The target was a restriction endonuclease type IV Mrr domain-containing protein from Bacteroidota, or possibly one domain of it: MANYSIQTLAGHFNICDNGGTVQIKGKAFEDLACYLFETIPGVSIALRNQMNAYNNEEIDVAIWNDKSRYGLNFLPNVVLIECKNWSNAVSSIEVNWFCQKLASRGLDFGILIANNGITGNTDDLSAAHNTIAFHLAQKRKVVVITRAEINALTNTNQLVHLIKEKICLLSVAGRIA

The starting design was a 63-residue minibinder: QVYTFPNPNGANAYYYYLDARDLIREGRPDEEVRRAKERAERHLERAEGDGREAIERAAREVR

Predicted complex (target, then binder):
């Protein structure tokens, strides 16, 4: 278990909230995600902002996971992370788009980080769950982590446990949040 | 003891030395121990002094 630096987190949060442009704020949110995951033992950033072979999709972050016994030993070697620093909550459309990014790459696991949470609309939330359930039947898992959940983190074990809880909630109760 | 790592390389250097320690304790092949130590050393080069005391303690346990 490693503690996150309060100063490092505060620096990222300040730019996320007070940066001069949408692009600066979005970069800072992605940088925060990279810091949170890279600090987990055995995790490294493999790619950032990479286009696919067809030049029609951009990957925000891909991590390489060595499956350290002190880290993410229960996740695949490659994990996609999508960071949504939007004023609106993440909708079922965005969830489906992210699932398609995984499917097109033959990847099994993705983490969607939503700055303003996921949709509060009951029908849209049900549609997001149905999309994830469809991909789960094809052995693809997507978990959603919110800004509020990130704000509560002080160490890497809390993030690892949060991911485990999200997987359990998804697999057992069929819920993404 | 829990350590703070502003630089992720410090955390990885520390934990790869712990991995090497665990492999030694488990009687694993010398090549596996060497690979874990090499991974730790590579991260230590990038750690910029972050967590040095913790990393040096873990490194001593693996010779």
């Amino acid at each position: 278990m490693a503690n996150y630096s309060i100063q490092t987190l505060a620096g990222h949060f300040n730019i996320c909230d007070n940066g001069g442009t949408v692009q600066i704020k979005g970069k800072a949110f992605e940088d925060l995600a990279c810091y949170l995951f890279e600090t987990i033992p055995g995790v490294s950033i493999a790619l950032r902002n990479q286009m696919n072979a067809y030049n029609n999709e951009e990957i925000d972050v891909a991590i390489w996971n060595d499956k350290s016994r002190y880290g993410l030993n229960f996740l695949p070697n490659v994990v996609l992370i999508e960071c949504k620093n939007w004023s609106n909550a993440v909708s079922s459309i965005e969830v489906n788009w992210f699932c398609q990014k995984l499917a097109s790459r033959g990847l099994d696991f993705g983490i969607l980080i939503a700055n303003n949470g996921i949709t509060g609309n009951t029908d849209d939330l049900s549609a997001a769950h149905n999309t994830i359930a469809f991909h789960l039947a094809q052995k693809r898992k997507v978990v959603v982590i919110t800004r509020a959940e990130i704000n509560a983190l002080t160490n890497t074990n809390q993030l690892v446990h949060l991911i485990k809880e999200k997987i359990c909630l998804l697999s057992v109760a069929g819920r993404i949040a | 003891q829990v350590y703070t790592f502003p630089n992720p390389n410090g955390a990885n250097a520390y934990y790869y030395y712990l991995d090497a320690r665990d492999l030694i304790r488990e009687g694993r092949p010398d090549e596996e121990v060497r690979r874990a130590k090499e991974r730790a050393e590579r991260h230590l080069e990038r750690a910029e002094g972050d967590g040095r005391e913790a990393i040096e303690r873990a490194a001593r346990e693996v010779r």

The site comprised the target's N-terminal residues Met1 to Ser5, a helical face bearing Tyr35, Glu38 and Thr39, the adjoining stretch from Ile40 to Val43, and a loop presenting Asp66, Ser68, Arg69 and Tyr70. All structures and binding effects described here were predicted by computation, and none was measured.

The binder's N-terminal loop lay along the target's, with binder Tyr3 and Phe5 making backbone hydrogen bonds to target Asn3. The binder's first helix covered the rest. Its Pro8 sat on the helical face, its Asn12 and Tyr15 occupied the middle, and its Asp19, Asp22 and Glu26 faced target Arg69 and Tyr70. Each step mutated the best design so far, called the parent.

Step 1 changed Ala36 to Leu in the binder's second helix, and predicted binding improved. Neither side chain made a lasting contact with the target, so the larger leucine may have acted through the binder's own packing. Among the shifts elsewhere, binder Asp19 traded its salt bridge with target Arg69 for a hydrogen bond to Ser68 and packing against Tyr70. Leu36 was carried forward.

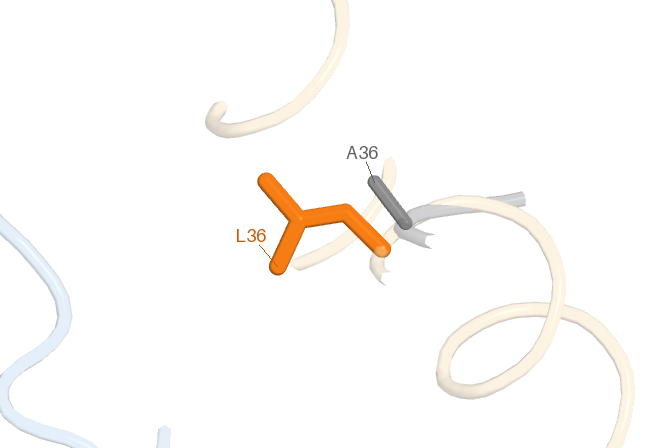
Ala36 to Leu, with the old side chain gray and the new one orange; target residues, blue in close-ups, are too distant to appear here. Here and below, any dashes link polar atoms that lie close in one sampled model; the description keeps to bonds found in a majority of the models.

With the parent as the baseline, Asn12 to Gln and Asp19 to Glu raised predicted affinity in step 2. Each lengthened a first-helix side chain by one methylene. Binder Asn12 had hydrogen-bonded to the backbone of target Glu38 and Gly42; glutamine also reached that of Ile40 and Val43 and lay against Pro41. Binder Glu19 kept the bond to target Ser68 and added packing against Ser68 and Arg69. Longer reach plausibly helped, although the two effects could not be separated. Both mutations were kept.

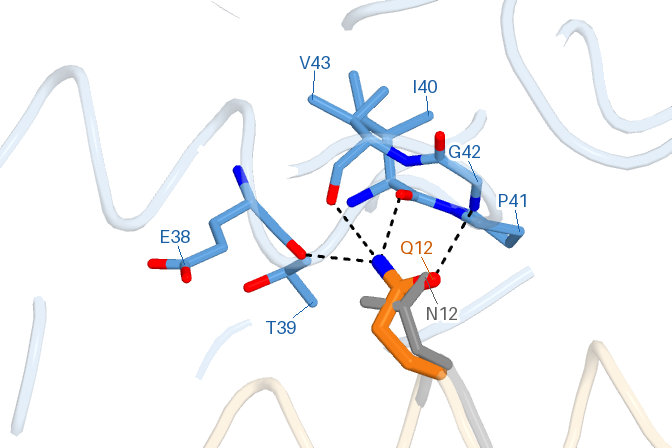
Asn12 to Gln, beside target residues Glu38 through Val43.

In step 3, Val2 to Asp, Pro6 to Ala and Ala47 to Ser boosted modelled binding. In the binder's N-terminal loop, Asp2 gave up valine's packing against target Met1 and Asn3, while position 6 still only grazed the surface. Ser47, in the second helix, stayed clear of the target. Binder Tyr15 gained a hydrogen bond to the backbone of target Ala2, and binder Asp22 a salt bridge to target Arg69, so the benefit may have been indirect. All three entered the parent.

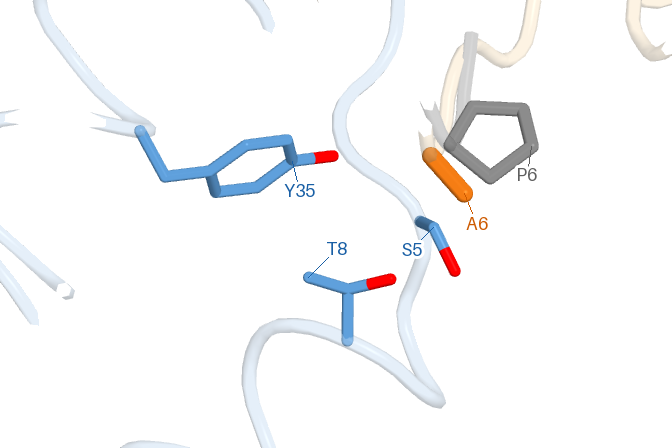
Pro6 to Ala, with target Ser5, Thr8 and Tyr35.

With Ala58 to Val in step 4, computed binding appeared essentially unaffected. This third-helix position had no stable target contact with either side chain, and the binder seemed to tolerate the added bulk. The parent kept alanine.

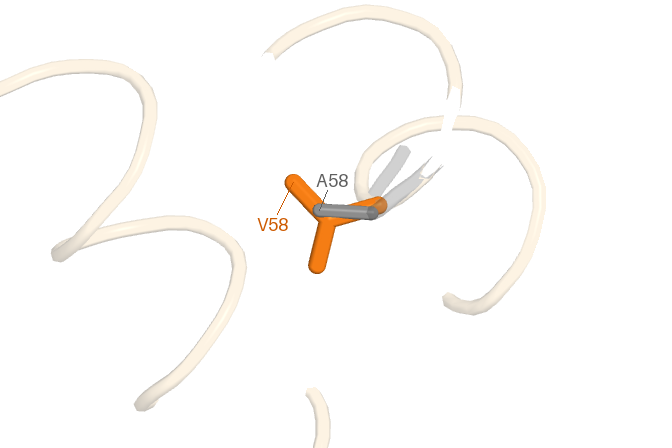
Ala58 to Val, with no target residue near enough to draw.

Step 5 changed Pro8 to Ala, Leu18 to His and Glu26 to Lys, and a large predicted impairment followed. The variant could not be placed reliably on the target and was dropped. In the parent's first helix, Pro8 had rested against target Tyr35 and Glu38, Leu18 against target Tyr70, and Glu26 had paired with target Arg69. Lost nonpolar packing and a positive charge facing arginine were both plausible causes.

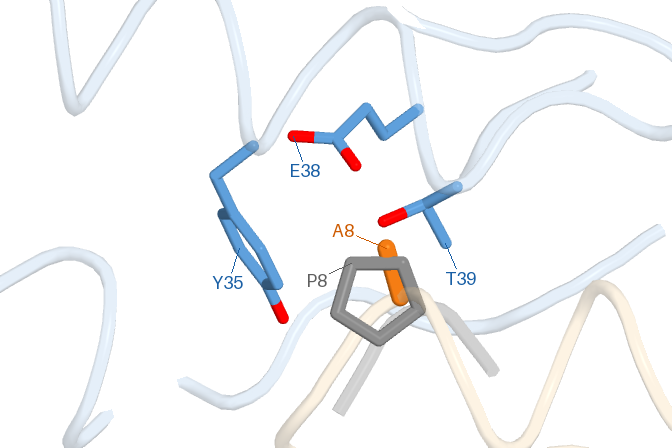
Pro8 to Ala, with target Tyr35, Glu38 and Thr39.

Relative to the parent, Phe5 to Leu, Arg21 to Ile and Glu26 to Arg sharply lowered predicted affinity in step 6. No dependable binding geometry emerged. Binder Phe5 had packed against target Ala2 while its backbone bonded to Asn3 and Tyr35, whereas binder Arg21 had only brushed target Tyr70. Removing the aromatic ring or reversing the charge opposite target Arg69 therefore seemed the likelier explanations. None of the mutations was retained.

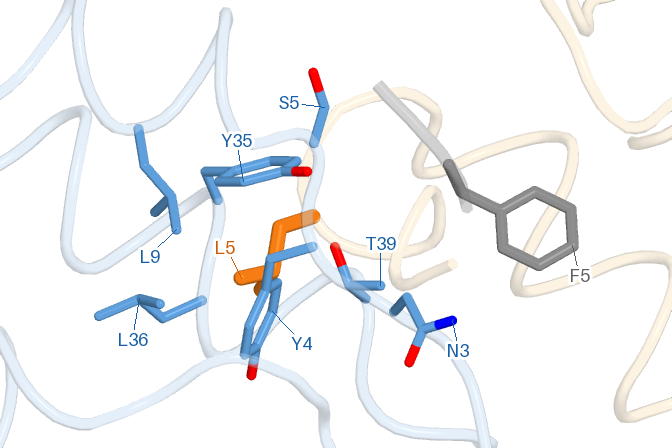
Phe5 to Leu, overlaid on the parent's pose, with target residues including Asn3, Tyr4, Tyr35 and Thr39.

In step 7, Tyr3 to His and Tyr15 to Ile greatly reduced modelled binding, leaving the binder's placement uncertain. Binder Tyr3 had bonded through its backbone, which histidine could in principle also do. Binder Tyr15 had nestled among target Met1, Pro41 and Tyr70 and hydrogen-bonded to the backbone of Met1 and Ala2. Isoleucine lacks both ring and hydroxyl, making that mutation the stronger suspect, though it was not tested alone. The parent stood.

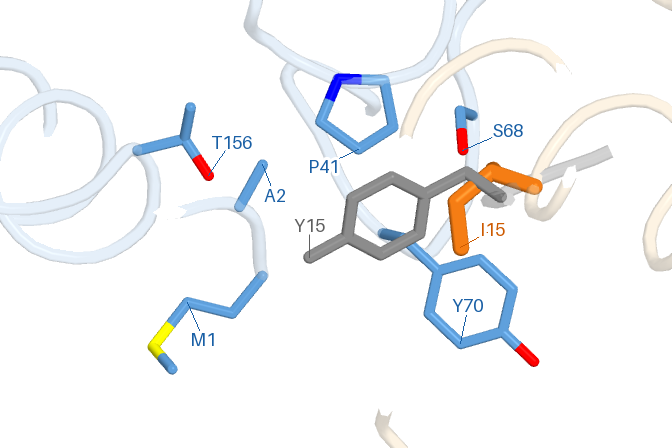
Tyr15 to Ile, with target residues including Met1, Ala2, Pro41 and Tyr70.

In the presence of Tyr15 to Arg and Glu19 to Gly, step 8's predicted binding appeared greatly diminished. No trustworthy complex was obtained. The tyrosine was again gone, as was the binder side chain that had engaged target Ser68 and Tyr70, and glycine may also have loosened the first helix. Both mutations were discarded.

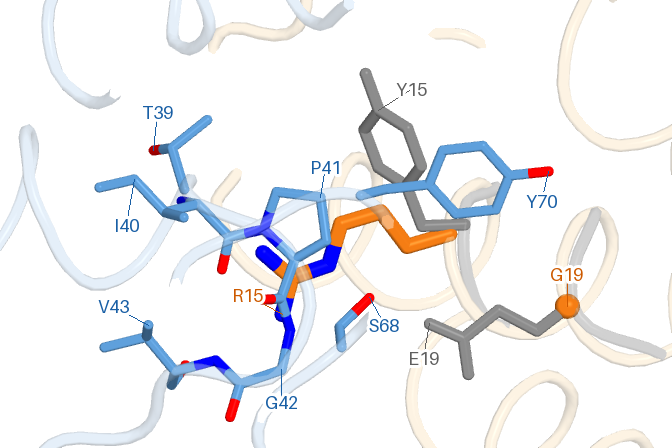
Tyr15 to Arg and Glu19 to Gly, overlaid on the parent's pose, with target Thr39 through Val43, Ser68 and Tyr70.

Step 9 changed Gly51 to Asn, and a large enhancement in predicted binding followed. This binder loop position made no persistent target contact before or after. Elsewhere, binder Asp2 gained packing against target Met1 and binder Glu19 against target Arg69, while the hydrogen bond and salt bridge acquired in step 3 disappeared. These exchanges did not explain so large a gain. Asn51 joined the parent.

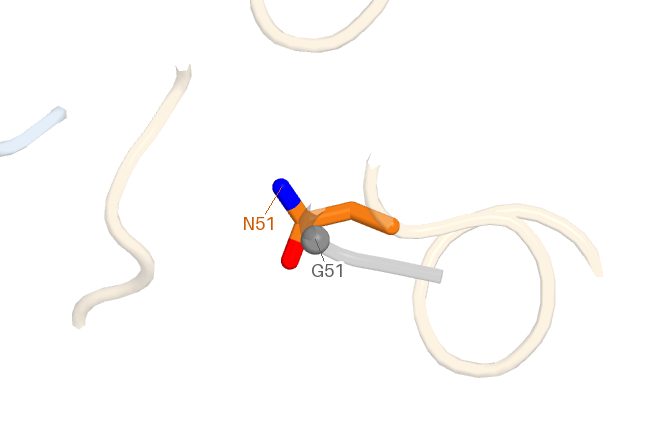
Gly51 to Asn, with no target residue within drawing range.

Against this new parent, Leu18 to Glu and Glu19 to Phe lowered computed affinity steeply in step 10. Binder position 18 lost its packing against target Tyr70. Binder Phe19 still touched target Ser68 and Tyr70 but could not supply the hydrogen bond to Ser68 or the salt bridge to Arg69, which binder Asp22 now engaged. The target loop apparently preferred the nonpolar and acidic residues in their previous order, which was retained.

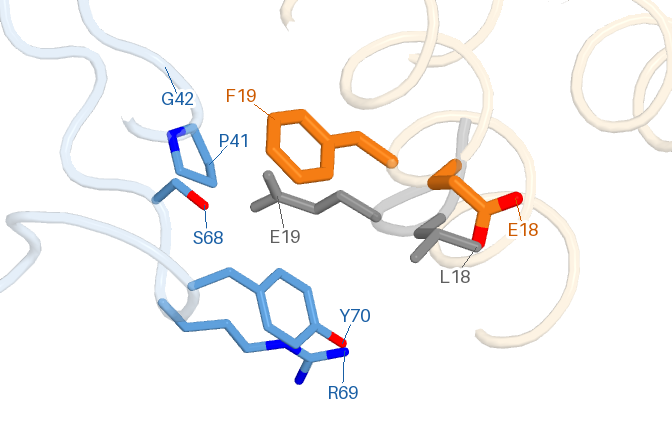
Leu18 to Glu and Glu19 to Phe, with target Pro41, Gly42, Ser68, Arg69 and Tyr70.

In step 11, Glu19 to Arg alone greatly reduced predicted binding. The glutamate's contacts with target Ser68, Arg69 and Tyr70 vanished, and arginine established none in their place. Binder Gln12 also lost its packing against target Pro41, and binder Tyr15 its hold on target Met1. Repulsion from target Arg69 may have unsettled the helix, and together with the glycine and phenylalanine variants this suggested a need for the carboxylate. Glu19 stayed.

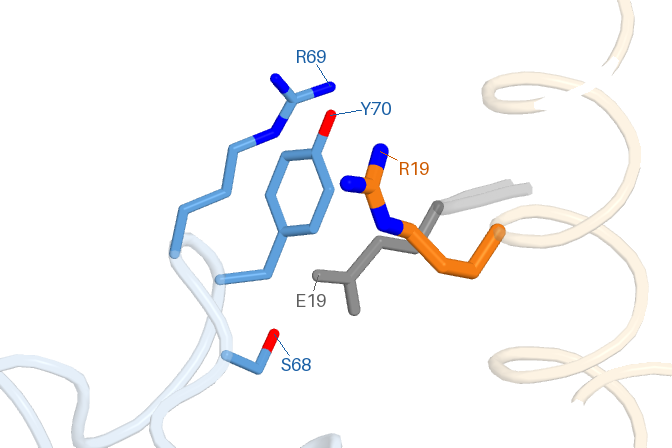
Glu19 to Arg, with target Ser68, Arg69 and Tyr70.

With Asp2 to Trp, Phe5 to Trp and Gln12 to Asp in step 12, modelled binding appeared diminished. Binder Trp2 spread over target Met1, Asn3 and Asn155, and binder Trp5 preserved phenylalanine's contacts. Binder Asp12, however, bonded only to the backbone of target Gly42. Aspartate is shorter than glutamine and cannot donate hydrogen bonds to carbonyls, which may have outweighed the added packing. The set was not adopted.

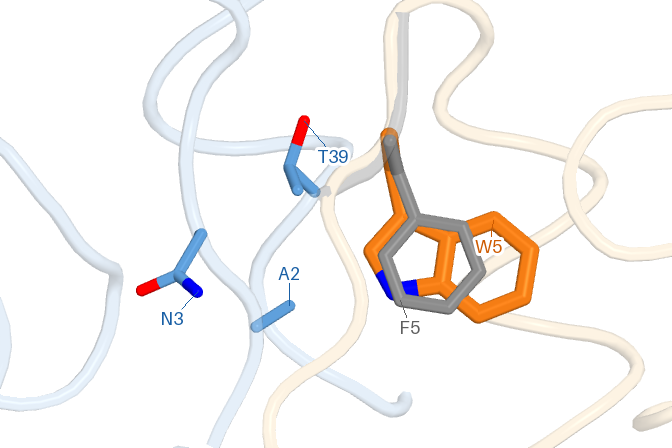
Phe5 to Trp, with target Ala2, Asn3 and Thr39.

Step 13 changed Ala11 to Leu, and predicted binding was severely impaired. Alanine, in the binder's first helix, had sat against target Thr39, and leucine also reached Ala2 and Pro41. But binder Phe5 lost its packing against target Ala2 and its backbone bond to Asn3, and binder Pro8 came off target Tyr35. The bulkier residue seemed to wedge a close-fitting region apart, so alanine remained.

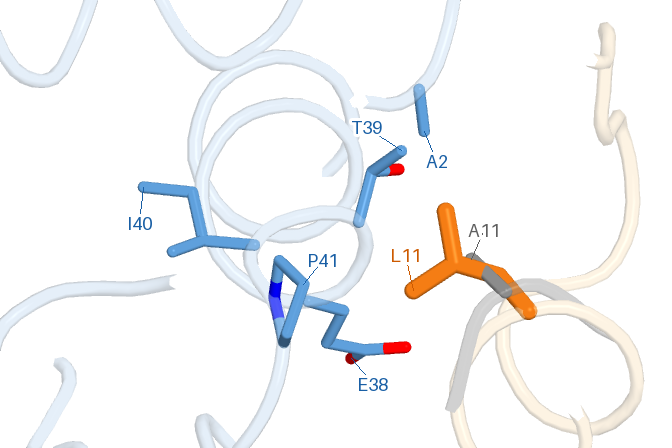
Ala11 to Leu, with target Ala2 and Glu38 through Pro41.

Compared with the parent, Leu23 to Tyr kept predicted affinity near baseline in step 14. Leucine, further along the first helix, had only skimmed target Arg69. Tyrosine packed against it, but binder Glu19 lost its own packing there and binder Arg28 brought a like charge close. Gains and losses may have cancelled, and the parent was unchanged.

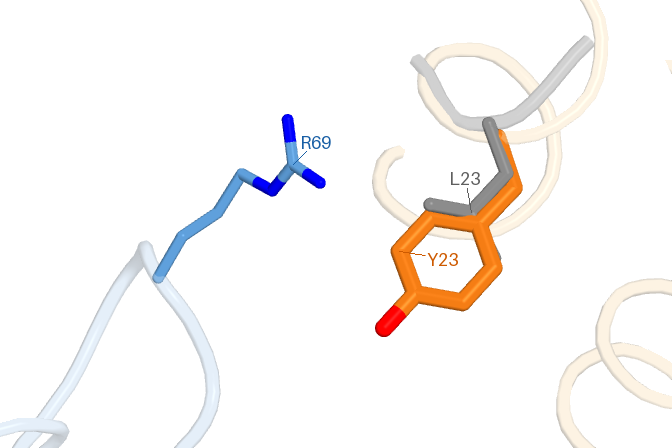
Leu23 to Tyr, beside target Arg69.

In step 15, Gln12 to Lys strongly reduced computed binding. Lysine formed a salt bridge with target Glu38 and kept bonds to the backbone of Glu38 and Val43, but lost those to Ile40 and Gly42 along with the packing against Pro41. An amide both donates and accepts hydrogen bonds, whereas lysine only donates and aspartate only accepts, a distinction consistent with every variant at this binder position. Glutamine was kept.

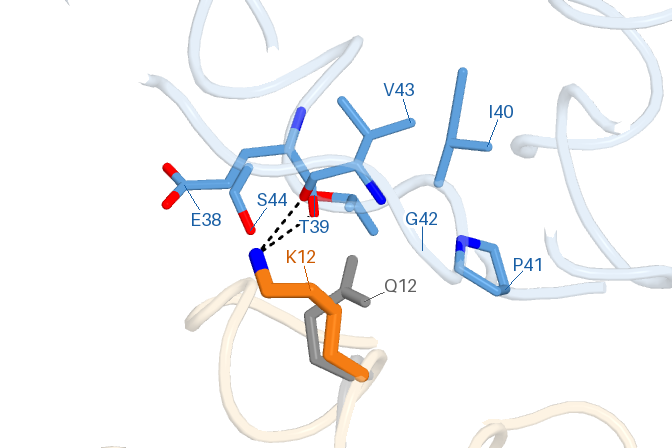
Gln12 to Lys, with target residues Glu38 through Ser44.

In the presence of Phe5 to Met, Ala6 to Val and Asp22 to Phe, predicted binding appeared far weaker in step 16. The variant had no reliable placement from which to read contacts. It replaced the ring that had met target Ala2, put a branched residue next to it in the binder loop, and removed the carboxylate that had hydrogen-bonded to target Tyr70. Any of these could have contributed, and all were left behind.

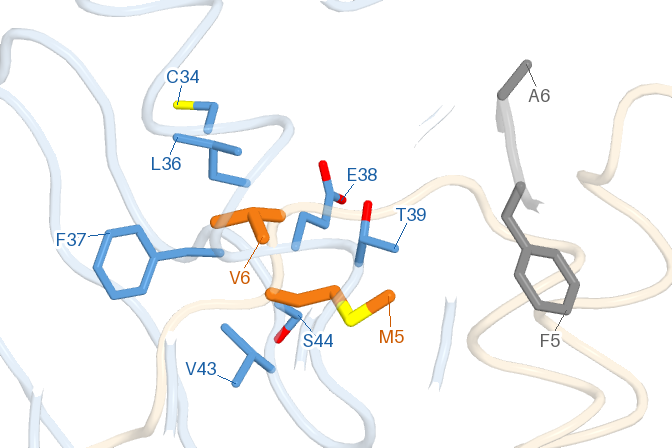
Phe5 to Met and Ala6 to Val, overlaid on the parent's pose, with target residues including Phe37, Glu38, Thr39 and Val43.

Step 17 changed Asp22 to Glu and Leu23 to Phe, with little net effect on predicted binding. Binder position 22 exchanged its hydrogen bond to target Tyr70 for packing against Arg69, which binder Phe23, like leucine, scarcely reached. This edge of the interface seemed tolerant of chemically similar replacements. Neither was taken up.

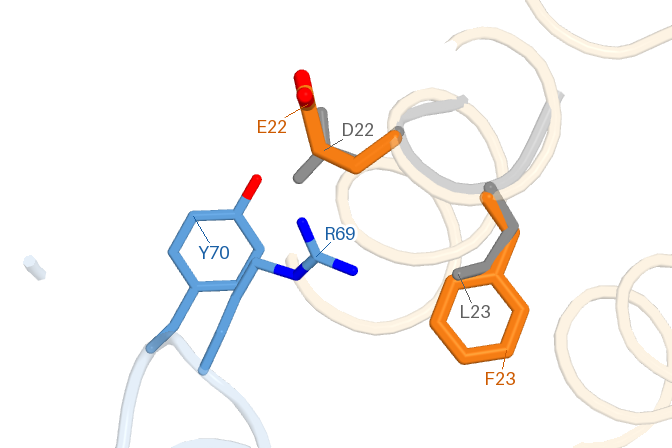
Asp22 to Glu and Leu23 to Phe, with target Arg69 and Tyr70.

The best design overall was the one made in step 9: QDYTFANPNGAQAYYYYLEARDLIREGRPDEEVRRLKERAERHLERSEGDNREAIERAAREVR

It carried Val2 to Asp, Pro6 to Ala, Asn12 to Gln, Asp19 to Glu, Ala36 to Leu, Ala47 to Ser and Gly51 to Asn. Its predicted binding was far better than the starting design's, and its interface was modelled with confidence.

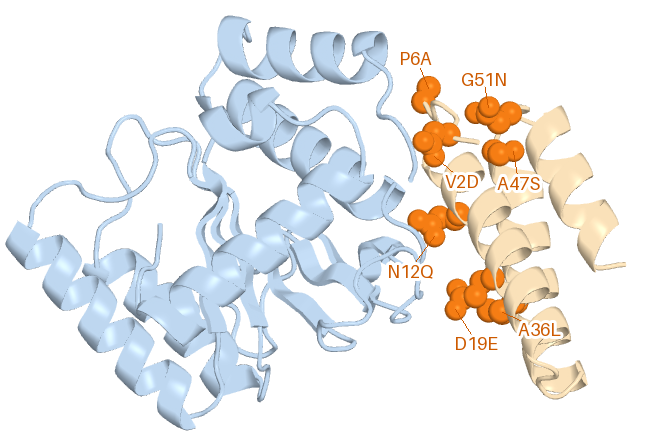
The whole final complex, with the target pale blue, the binder pale orange and side chains that differ from the start as orange spheres.

The predictions favored a binder that paired its backbone with target Asn3 and laid a helix closely across the rest of the site. Single mutations gave the clearest preferences: a small residue at binder position 11 against target Thr39, glutamine's amide at 12 for the target backbone from Glu38 to Val43, and glutamate at 19 for target Ser68 and Arg69. Bulk at 11 and positive charge at 12 or 19 were strongly disfavored, even when they added a contact.

Combined mutations suggested, less firmly, keeping binder Tyr15 among target Met1, Pro41 and Tyr70, along with an aromatic residue at binder position 5, proline at 8, a nonpolar residue at 18 and acids at 22 and 26. Binder Tyr16 and Arg39 engaged target Asp66 but were never varied, while binder positions 23 and 58 accepted substitutions without benefit. The predictions also favored binder Leu36 and especially Asn51, so positions away from the interface mattered too.